Student: What surface does the binder cover on this target, a 6-pyruvoyl tetrahydropterin synthase family protein from a Thermoplasmatota archaeon?

The target sequence is MNSIRLELDGWEKSITFSACHILPGHEKCGRMHGHNYAIHLRIEGEPKGKGVVYDFVPIKTKLKEIAERFDHGVLIPAGSENVNIKEDEVLFEIEEDRYIFPKTDSIIMDLERTTAEYLAKYILEKIIEEMRFPDNIKAVEIGVDESRGQGAWARRELDE

The starting design, a 64-residue minibinder, is GDDDDDYVIIYVWLDDDGNLKAEALAANKRAEFDVDGDEITVRVYDDDDDDDDYYFDFTASRIR

A model of the two together, with the target as the first chain:
């Protein structure tokens, strides 16, 4: 399969955010902890004909806005059975432990888990909903690293 | 703001010999290209930036 890929590395261009979360059911990640995350972008297109033609300013701007929205926050999966969102606070309960966060510190996300794979998919869906891609772009991927070299990618084919 | 006129349009294609090529059309920014085998690194700077500070960069490659 032949394609042209353009990749933006979030570590190198400060498309990063610091956030904390809890992953119920994991040995170590089941405790409250944080990461310095990076958001990466891949855009792929057909090599024949037009190739890839794309204006990178709007998408870089959007990704930085997303990173700023998450930065210094507690990532809260609204779809989790462990989460109860109240008027001024968020309650996160795991077995006998209770975590209570101010709602203003909480980044409430319409997803079930805050693993790198879920975050990548979440961000990709936001990009697809909010941006336009010209016909020469065949796929878009969003990567989320929890540290350098450790993360996940989500992909959307745009052949519609 | 009137900075929404800014753009960095990147064009990446394969020529008739199968070599990866890149061009840029940028307003209020400049682009530099570094070709290393099957990979092109594109570095974009604001017009008034030092060469060591990138606005962003990305890597173009052929996926085979």
């Amino acid at each position: 399969m032949n394609s042209i890929r353009l990749e933006l590395d979030g570590w190198e261009k400060s498309i990063t955010f610091s956030a904390c979360h809890i992953l119920p059911g994991h040995e170590k990640c089941g405790r409250m902890h944080g990461h310095n995350y990076a958001i990466h972008l891949r855009i792929e297109g057909e090599p024949k004909g037009k190739g890839v033609v794309y204006d990178f300013v709007p998408i870089k701007t959007k990704l930085k806005e997303i990173a700023e929205r998450f930065d210094h926050g507690v990532l809260i999966p609204a779809g989790s059975e462990n989460v109860n969102i109240k008027e001024d606070e968020v309650l996160f309960e795991i077995e006998e432990d209770r975590y209570i966060f101010p709602k203003t510190d909480s980044i409430i996300m319409d997803l079930e888990r805050t693993t790198a794979e879920y975050l990548a998919k979440y961000i990709l869906e936001k990009i697809i909903e909010e941006m336009r891609f010209p016909d020469n772009i065949k796929a878009v991927e969003i990567g989320v690293d929890e540290s350098r070299g450790q993360g996940a990618w989500a992909r959307r084919e745009l052949d519609e | 703001g009137d900075d929404d006129d800014d753009y960095v349009i990147i064009y990446v294609w394969l020529d008739d010999d199968g070599n990866l090529k890149a061009e840029a059309l940028a307003a209020n920014k400049r682009a530099e290209f570094d070709v290393d085998g099957d990979e092109i690194t594109v570095r974009v700077y604001d017009d008034d930036d030092d060469d060591d500070d990138y606005y962003f960069d990305f890597t173009a490659s052929r996926i085979r």

Tutor: It covers the target's opening strand, a second stretch of strand around Val52 to Asp55, the helix that follows, and nearby loops. The binder's first and fifth strands pair with these strands through backbone hydrogen bonds. All structures and binding effects here are computed predictions, not experimental measurements.

Student: The first trial is I63L. The binder's Ile63 pairs its backbone with the target's Ser3 and rests against Arg5. Is the swap likely to reinforce the interaction?

Tutor: No, predicted binding stays about the same. Leucine keeps those contacts and reaches the target's Glu44, so either greasy side chain seems to serve. The starting design remains the current lead.

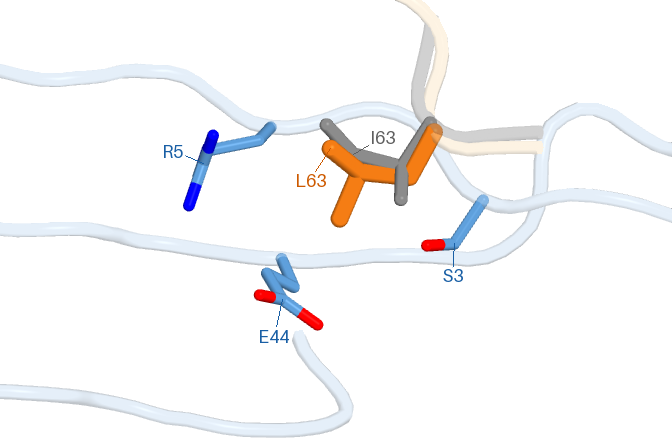
I63L beside the target's Ser3, Arg5 and Glu44, with the old side chain gray, the new one orange and target residues blue. Here and below, any dashes link polar atoms that lie close in one sampled model; the text counts only contacts that most of the models share.

Student: Next come Y7L and I63T together. The binder's Tyr7 only grazes the target's Asp55 and Val57, while Ile63 lies on Arg5. Does this variant outperform the current lead?

Tutor: No, it is predicted to do far worse, and the model cannot place it confidently on the target. Threonine may offer too little greasy surface, or Tyr7 may support the binder's fold; the two swaps cannot be separated.

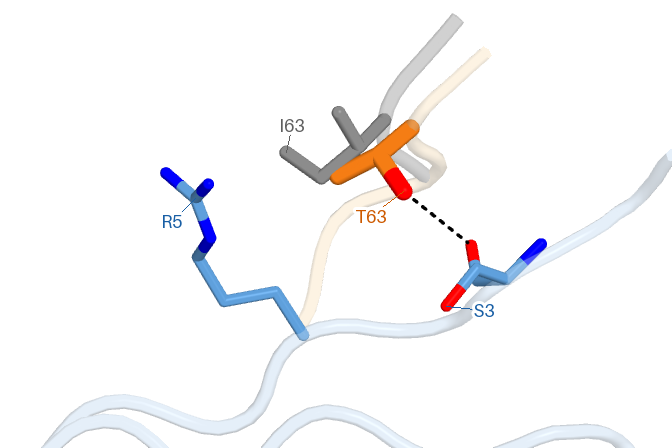
I63T with the target's Ser3 and Arg5.

Student: Take I9T with I63N. The binder's Ile9 leans on the target's Asp55, and Ile63 on Arg5. In your opinion, does affinity go up or down?

Tutor: Far down, in the prediction, again with no reliable placement. Both this pair and the previous one put a polar residue at binder position 63, which suggests a preference for hydrocarbon there, though the accompanying swaps could be responsible.

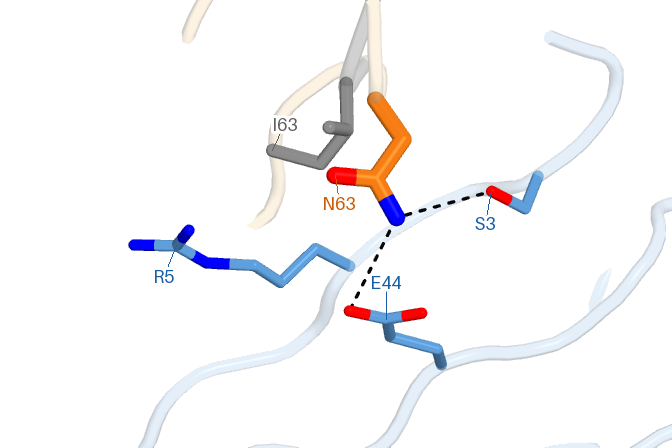
I63N with the target's Ser3, Arg5 and Glu44.

Student: Now D57V joins I63L. The binder's Asp57 touches the target's Lys13, and Ile63 meets Ser3 and Arg5. Does the pair favour binding or disfavour it?

Tutor: The model favours it, and both swaps enter the current lead. The binder's Val57 brushes the target's Leu8 and Asp9, Leu63 lies against Ser3 and Arg5, and the binder's Arg62 gains a hydrogen bond to Asn2. Since I63L alone changes little, D57V probably matters more. Valine suits a strand and removes a negative charge near the target's Asp9.

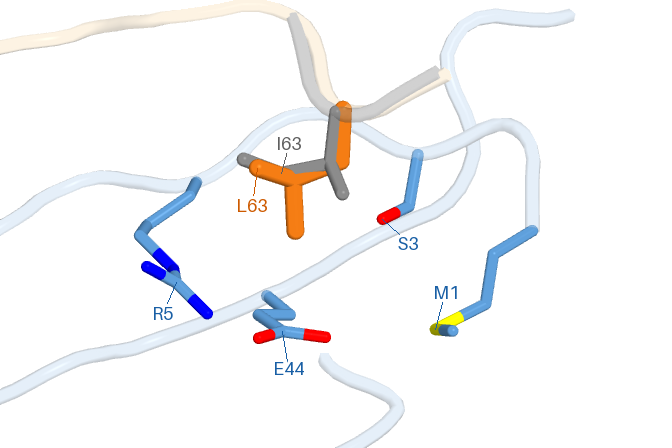
I63L with the target's Met1, Ser3, Arg5 and Glu44.

Student: The binder's Phe56 sits against the target's own Phe56 and Lys60. True or false: F56M changes binding very little.

Tutor: False; predicted binding improves, and Met56 joins the current lead. It keeps both partners, while the binder's Arg62 loses its bond to Asn2. A flexible chain may fit better than a rigid ring, but the contacts alone don't explain the gain.

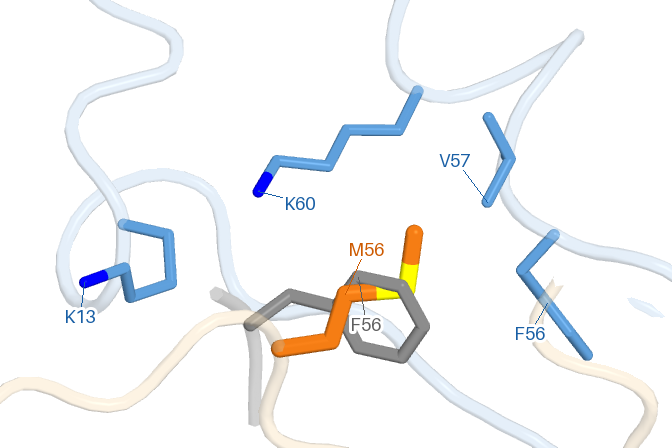
F56M among the target's Lys13, Phe56, Val57 and Lys60.

Student: The binder's Tyr54, in a loop, touches the target's Lys13 and hydrogen-bonds to it through the backbone. Is Y54E likely to reinforce the interaction?

Tutor: Yes, the model expects so, and the swap is kept. Oddly, glutamate gives up those contacts and sits near the target's like-charged Glu12. The benefit may be indirect: the binder's Val57 now pairs its backbone with the target's Asp9, and its Phe58 reaches Glu7.

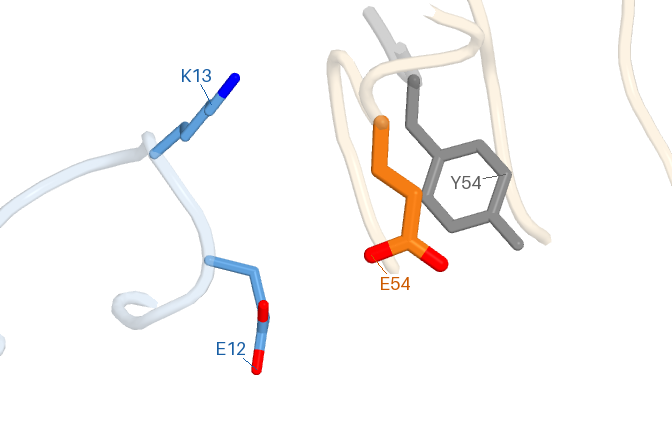
Y54E near the target's Glu12 and Lys13.

Student: Consider I10L with F58I. The binder's Ile10 pairs with the target's Tyr54 and touches Leu6 and Phe56. Its Phe58 covers the target's Leu6, Glu7, Leu8 and Phe56. Does the variant outperform the current lead?

Tutor: Yes, it is predicted to, and both swaps carry forward. Leu10 keeps the backbone pairing and the target's Phe56, while Ile58 meets Leu8 and that same ring. Elsewhere, the binder's Glu54, Tyr55 and Leu63 settle against the target's Lys13, Lys60 and Glu44, respectively. The hydrophobic patch may fit more comfortably, though neither swap earns separate credit.

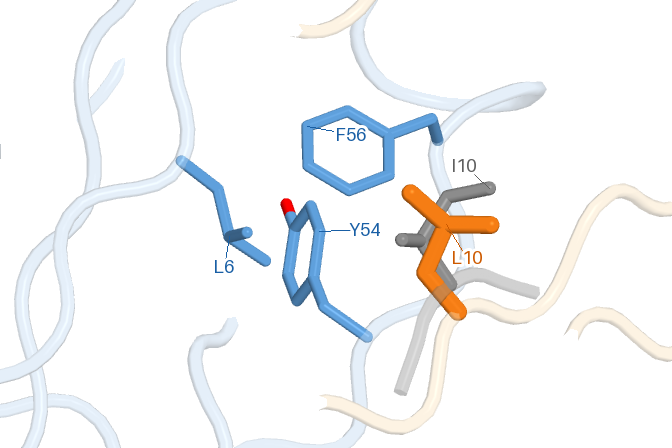
I10L with the target's Leu6, Tyr54 and Phe56.

Student: What about M56R with V57R? The binder's Met56 contacts the target's Leu8, Phe56 and Lys60, and its Val57 pairs with Asp9 and touches Glu12. Up or down?

Tutor: Sharply down, by the prediction. Arg56 leaves the target's Leu8 and Phe56 and lies against Lys13 and the like-charged Lys60. Arg57 loses the pairing with Asp9, and the binder's Tyr55 loses its backbone bond to Lys60. Lost greasy contact, repulsion and disrupted pairing could all contribute.

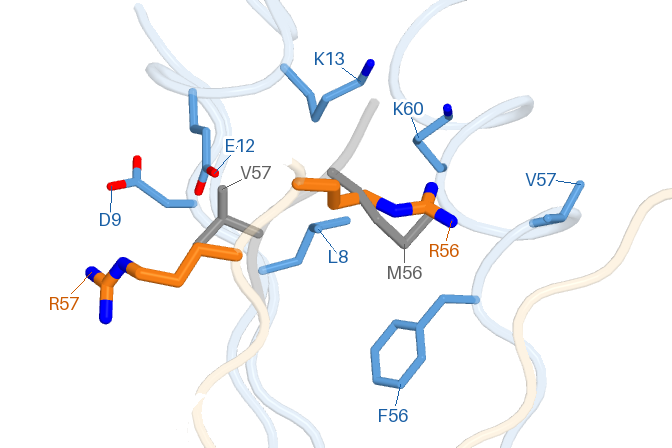
M56R and V57R amid the target's Leu8, Asp9, Glu12, Lys13, Phe56, Val57 and Lys60.

Student: The binder's Glu54 now touches the target's Lys13 and remains close to Glu12. Does E54W favour binding or disfavour it?

Tutor: Neither, it seems from the model, so the current lead stands. Tryptophan lies against both residues and removes the like-charge pairing. That suggests the repulsion costs little, perhaps because the site is exposed to water.

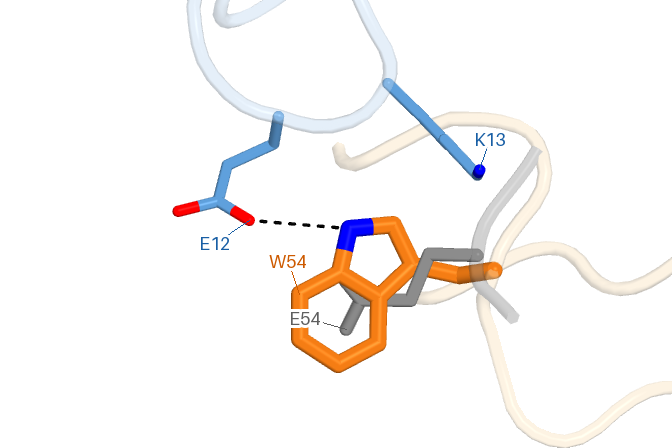
E54W beside the target's Glu12 and Lys13.

Student: Next are L10V and L14V. The binder's Leu10 meets the target's Tyr54 and Phe56, and Leu14 rests on Pro47. True or false: binding changes very little.

Tutor: True, as predicted, and neither is kept. Val10 adds the target's Leu6 and Val14 adds Ile4, while the binder's Ile58 shifts from Leu8 to Leu6. Smaller greasy side chains apparently redistribute the contacts without improving the fit.

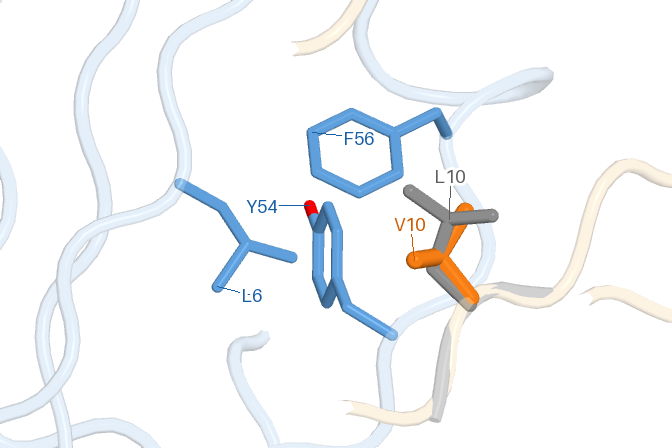
L10V with the target's Leu6, Tyr54 and Phe56.

Student: L14V also comes with S61T. The binder's Leu14 touches the target's Pro47, and Ser61 pairs its backbone with Arg5. Is the interaction likely to be reinforced?

Tutor: No, the model leaves it much as it is. Val14 gains the target's Ile4 and a backbone bond to Pro47, while Leu63 slips off Glu44. Thr61 keeps the pairing, plausibly because that bond doesn't involve the side chain.

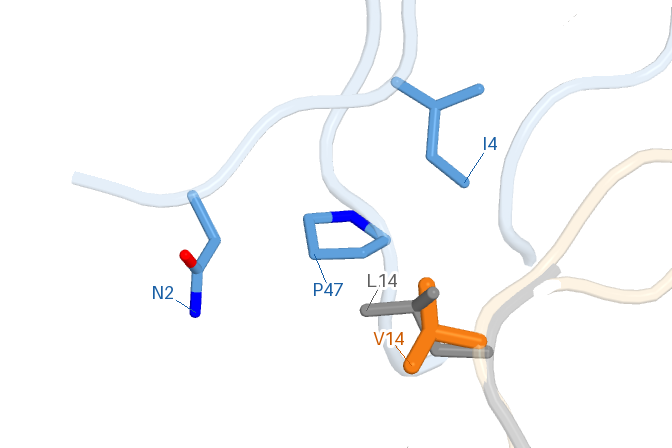
L14V near the target's Asn2, Ile4 and Pro47.

Student: And L14V with R64N? The binder's Leu14 is on Pro47, while its terminal Arg64 has no steady target partner. Does this outperform the current lead?

Tutor: No, they are predicted to perform alike. Val14 makes the same additions, the binder's Leu10, Ile58 and Ala60 reach the target's Leu6, and Asn64 skims Met1 and Asn2. Extra contacts need not raise predicted affinity.

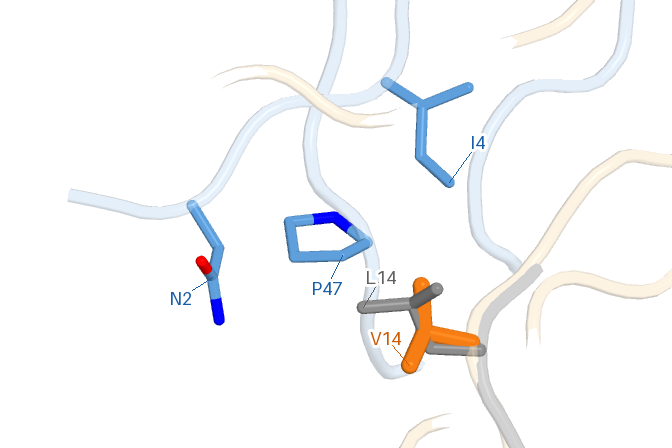
L14V alongside the target's Asn2, Ile4 and Pro47.

Student: The binder's Ile58 nestles against the target's Leu8 and Phe56. Would you say I58N pushes affinity up or down?

Tutor: Down, and the predicted drop is large, with no dependable bound arrangement left. This swap stands alone, so position 58 is responsible. Asparagine probably brings a polar amide into a greasy patch with no hydrogen-bond partner, whereas phenylalanine and isoleucine both offer matching surfaces.

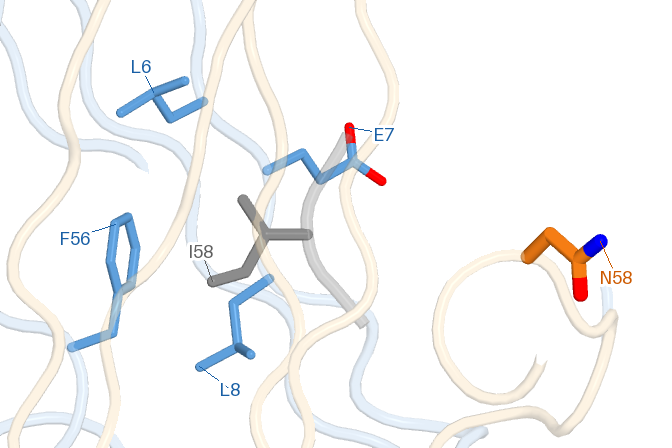
I58N, laid onto the earlier design's pose, with the target's Leu6, Glu7, Leu8 and Phe56.

Student: E54Y restores the binder's original tyrosine where glutamate sits by the target's Glu12 and Lys13. Does that favour or disfavour binding?

Tutor: Neither, in the prediction, so Glu54 stays. Tyrosine rests on the target's Glu12, and the binder's Leu63 loses Glu44. The earlier advantage of glutamate may depend on its surroundings, since binder positions 10 and 58 have changed in between.

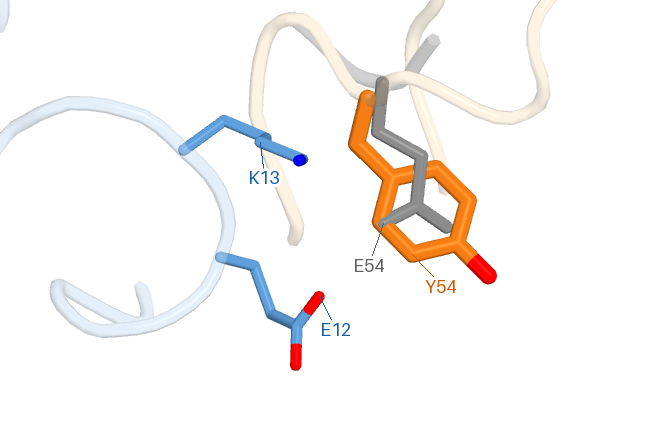
E54Y next to the target's Glu12 and Lys13.

Student: Now V8H with R64S. The binder's Val8 makes backbone hydrogen bonds to the target's Asp55 and Phe56 and touches Val57; Arg64 has no lasting contact. True or false: binding changes very little.

Tutor: False; predicted binding deteriorates. His8 keeps the bond to Asp55 but loses the target's Phe56 and Val57, while Ser64 only brushes Met1 and Asn2. A bulkier, polar ring disturbing the strand pairing is the likelier cause, although it isn't tested alone.

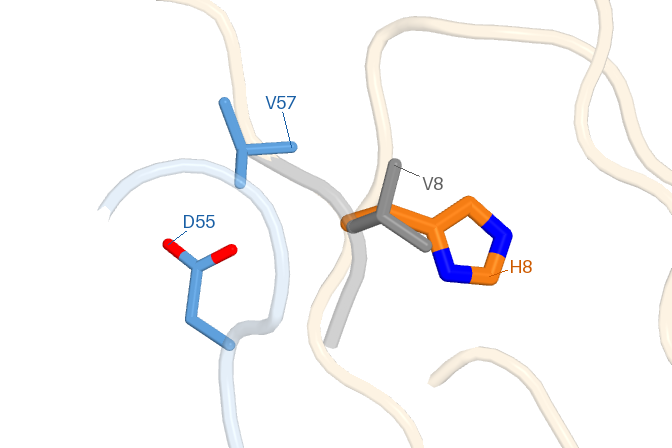
V8H with the target's Asp55 and Val57.

Student: Is R64N by itself likely to reinforce the interaction, given that the binder's Arg64 holds nothing steadily?

Tutor: No, the computed binding is essentially unchanged. Asparagine just grazes the target's Met1 and Asn2, so the binder's tip probably contributes little.

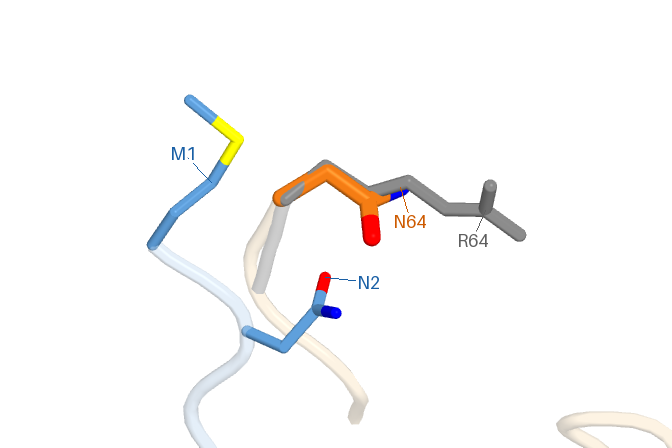
R64N near the target's Met1 and Asn2.

Student: Here V12A accompanies R64N. The binder's Val12 pairs with the target's Val52 and touches Ile4 and Leu6, while Arg64 is free. Does the variant outperform the current lead?

Tutor: No, the model puts them about level. Ala12 keeps the backbone bond but loses both side-chain contacts, and Asn64 skims Met1. The binder's Leu14 moves onto the target's Ile4, which may compensate.

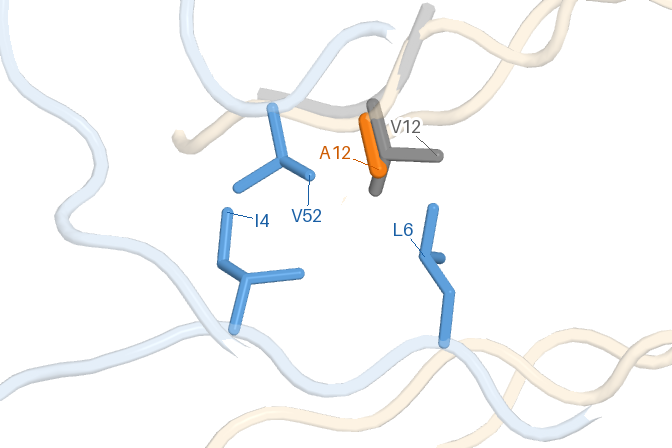
V12A with the target's Ile4, Leu6 and Val52.

Student: What is your view of L10V with E54Y? The binder's Leu10 meets the target's Tyr54 and Phe56, and its Glu54 lies by Glu12 and Lys13. Up or down?

Tutor: Neither direction, the prediction suggests. Val10 adds the target's Leu6, the binder's Ile58 trades Leu8 for Leu6, and the new tyrosine rests on Glu12. The greasy patch seems to accept either arrangement.

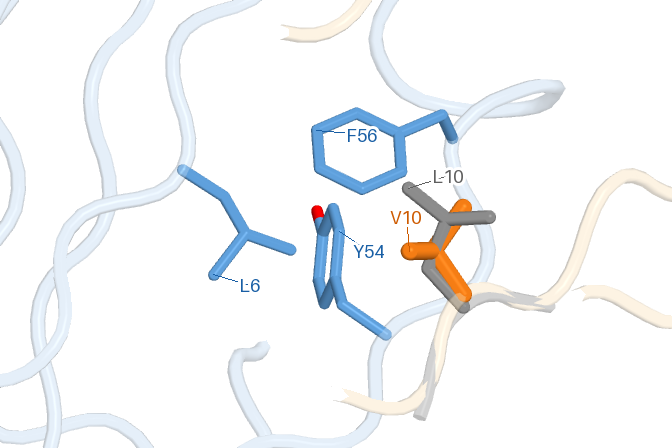
L10V among the target's Leu6, Tyr54 and Phe56.

Student: Then there is E54Y with R62K. The binder's Glu54 neighbours the target's Glu12 and Lys13, and Arg62 lightly touches Asn2 and Ser3. Does the pair favour binding or disfavour it?

Tutor: Neither, as modelled. Tyrosine again lies on the target's Glu12, and Lys62 grazes Ser3. Both positions appear peripheral, and the current lead is unchanged.

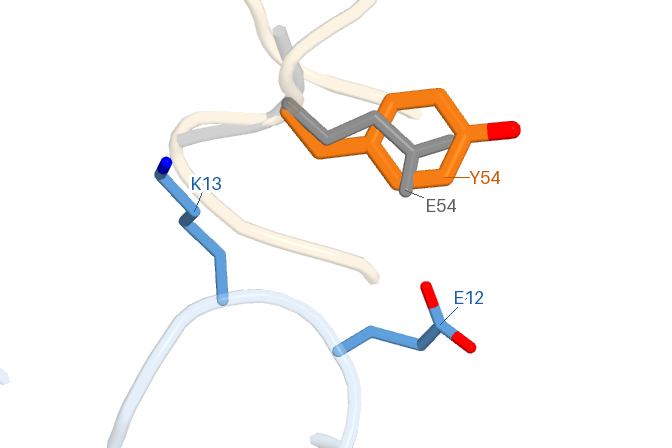
E54Y with the target's Glu12 and Lys13.

Student: Which design is best overall?

Tutor: The one carrying I10L, Y54E, F56M, D57V, F58I and I63L. It has a confidently modelled interface and is predicted to bind far better than the starting design.

Its sequence is GDDDDDYVILYVWLDDDGNLKAEALAANKRAEFDVDGDEITVRVYDDDDDDDDEYMVITASRLR

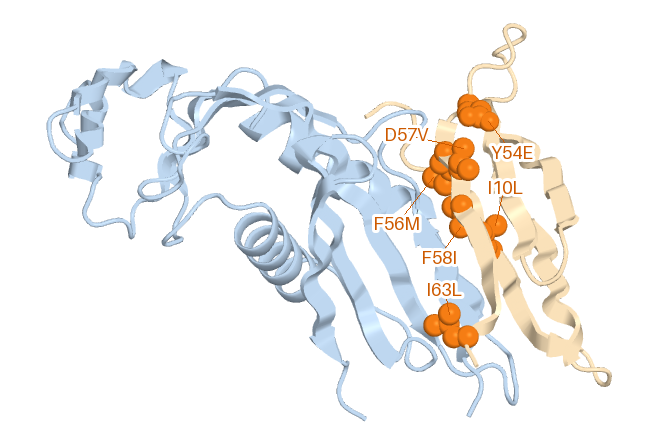
The whole final complex, with the target pale blue, the binder pale orange and side chains that differ from the start as orange spheres.

Student: So what does this target want from a binder?

Tutor: The predictions favour backbone pairing along both target strands. Binder positions 8, 10 and 12 pair with the target's Phe56, Tyr54 and Val52, while 57, 59, 61 and 63 pair with Asp9, Glu7, Arg5 and Ser3.

Between those strands, they favour greasy side chains over the target's Ile4, Leu6, Leu8 and Phe56. The clearest need is a hydrophobic residue at binder position 58, supported by methionine at 56 and leucine or valine at 10. Valine suits 8 and 57, and leucine or isoleucine suits 63. Positions 12 and 14 accept smaller nonpolar residues, and 54, 61, 62 and 64 tolerate the alternatives tried.

The predictions argue against asparagine at binder position 58 and against arginines at 56 and 57 together, near the target's Lys60. Histidine at 8 and polar residues at 9 or 63 also look risky, though that evidence comes only from paired swaps.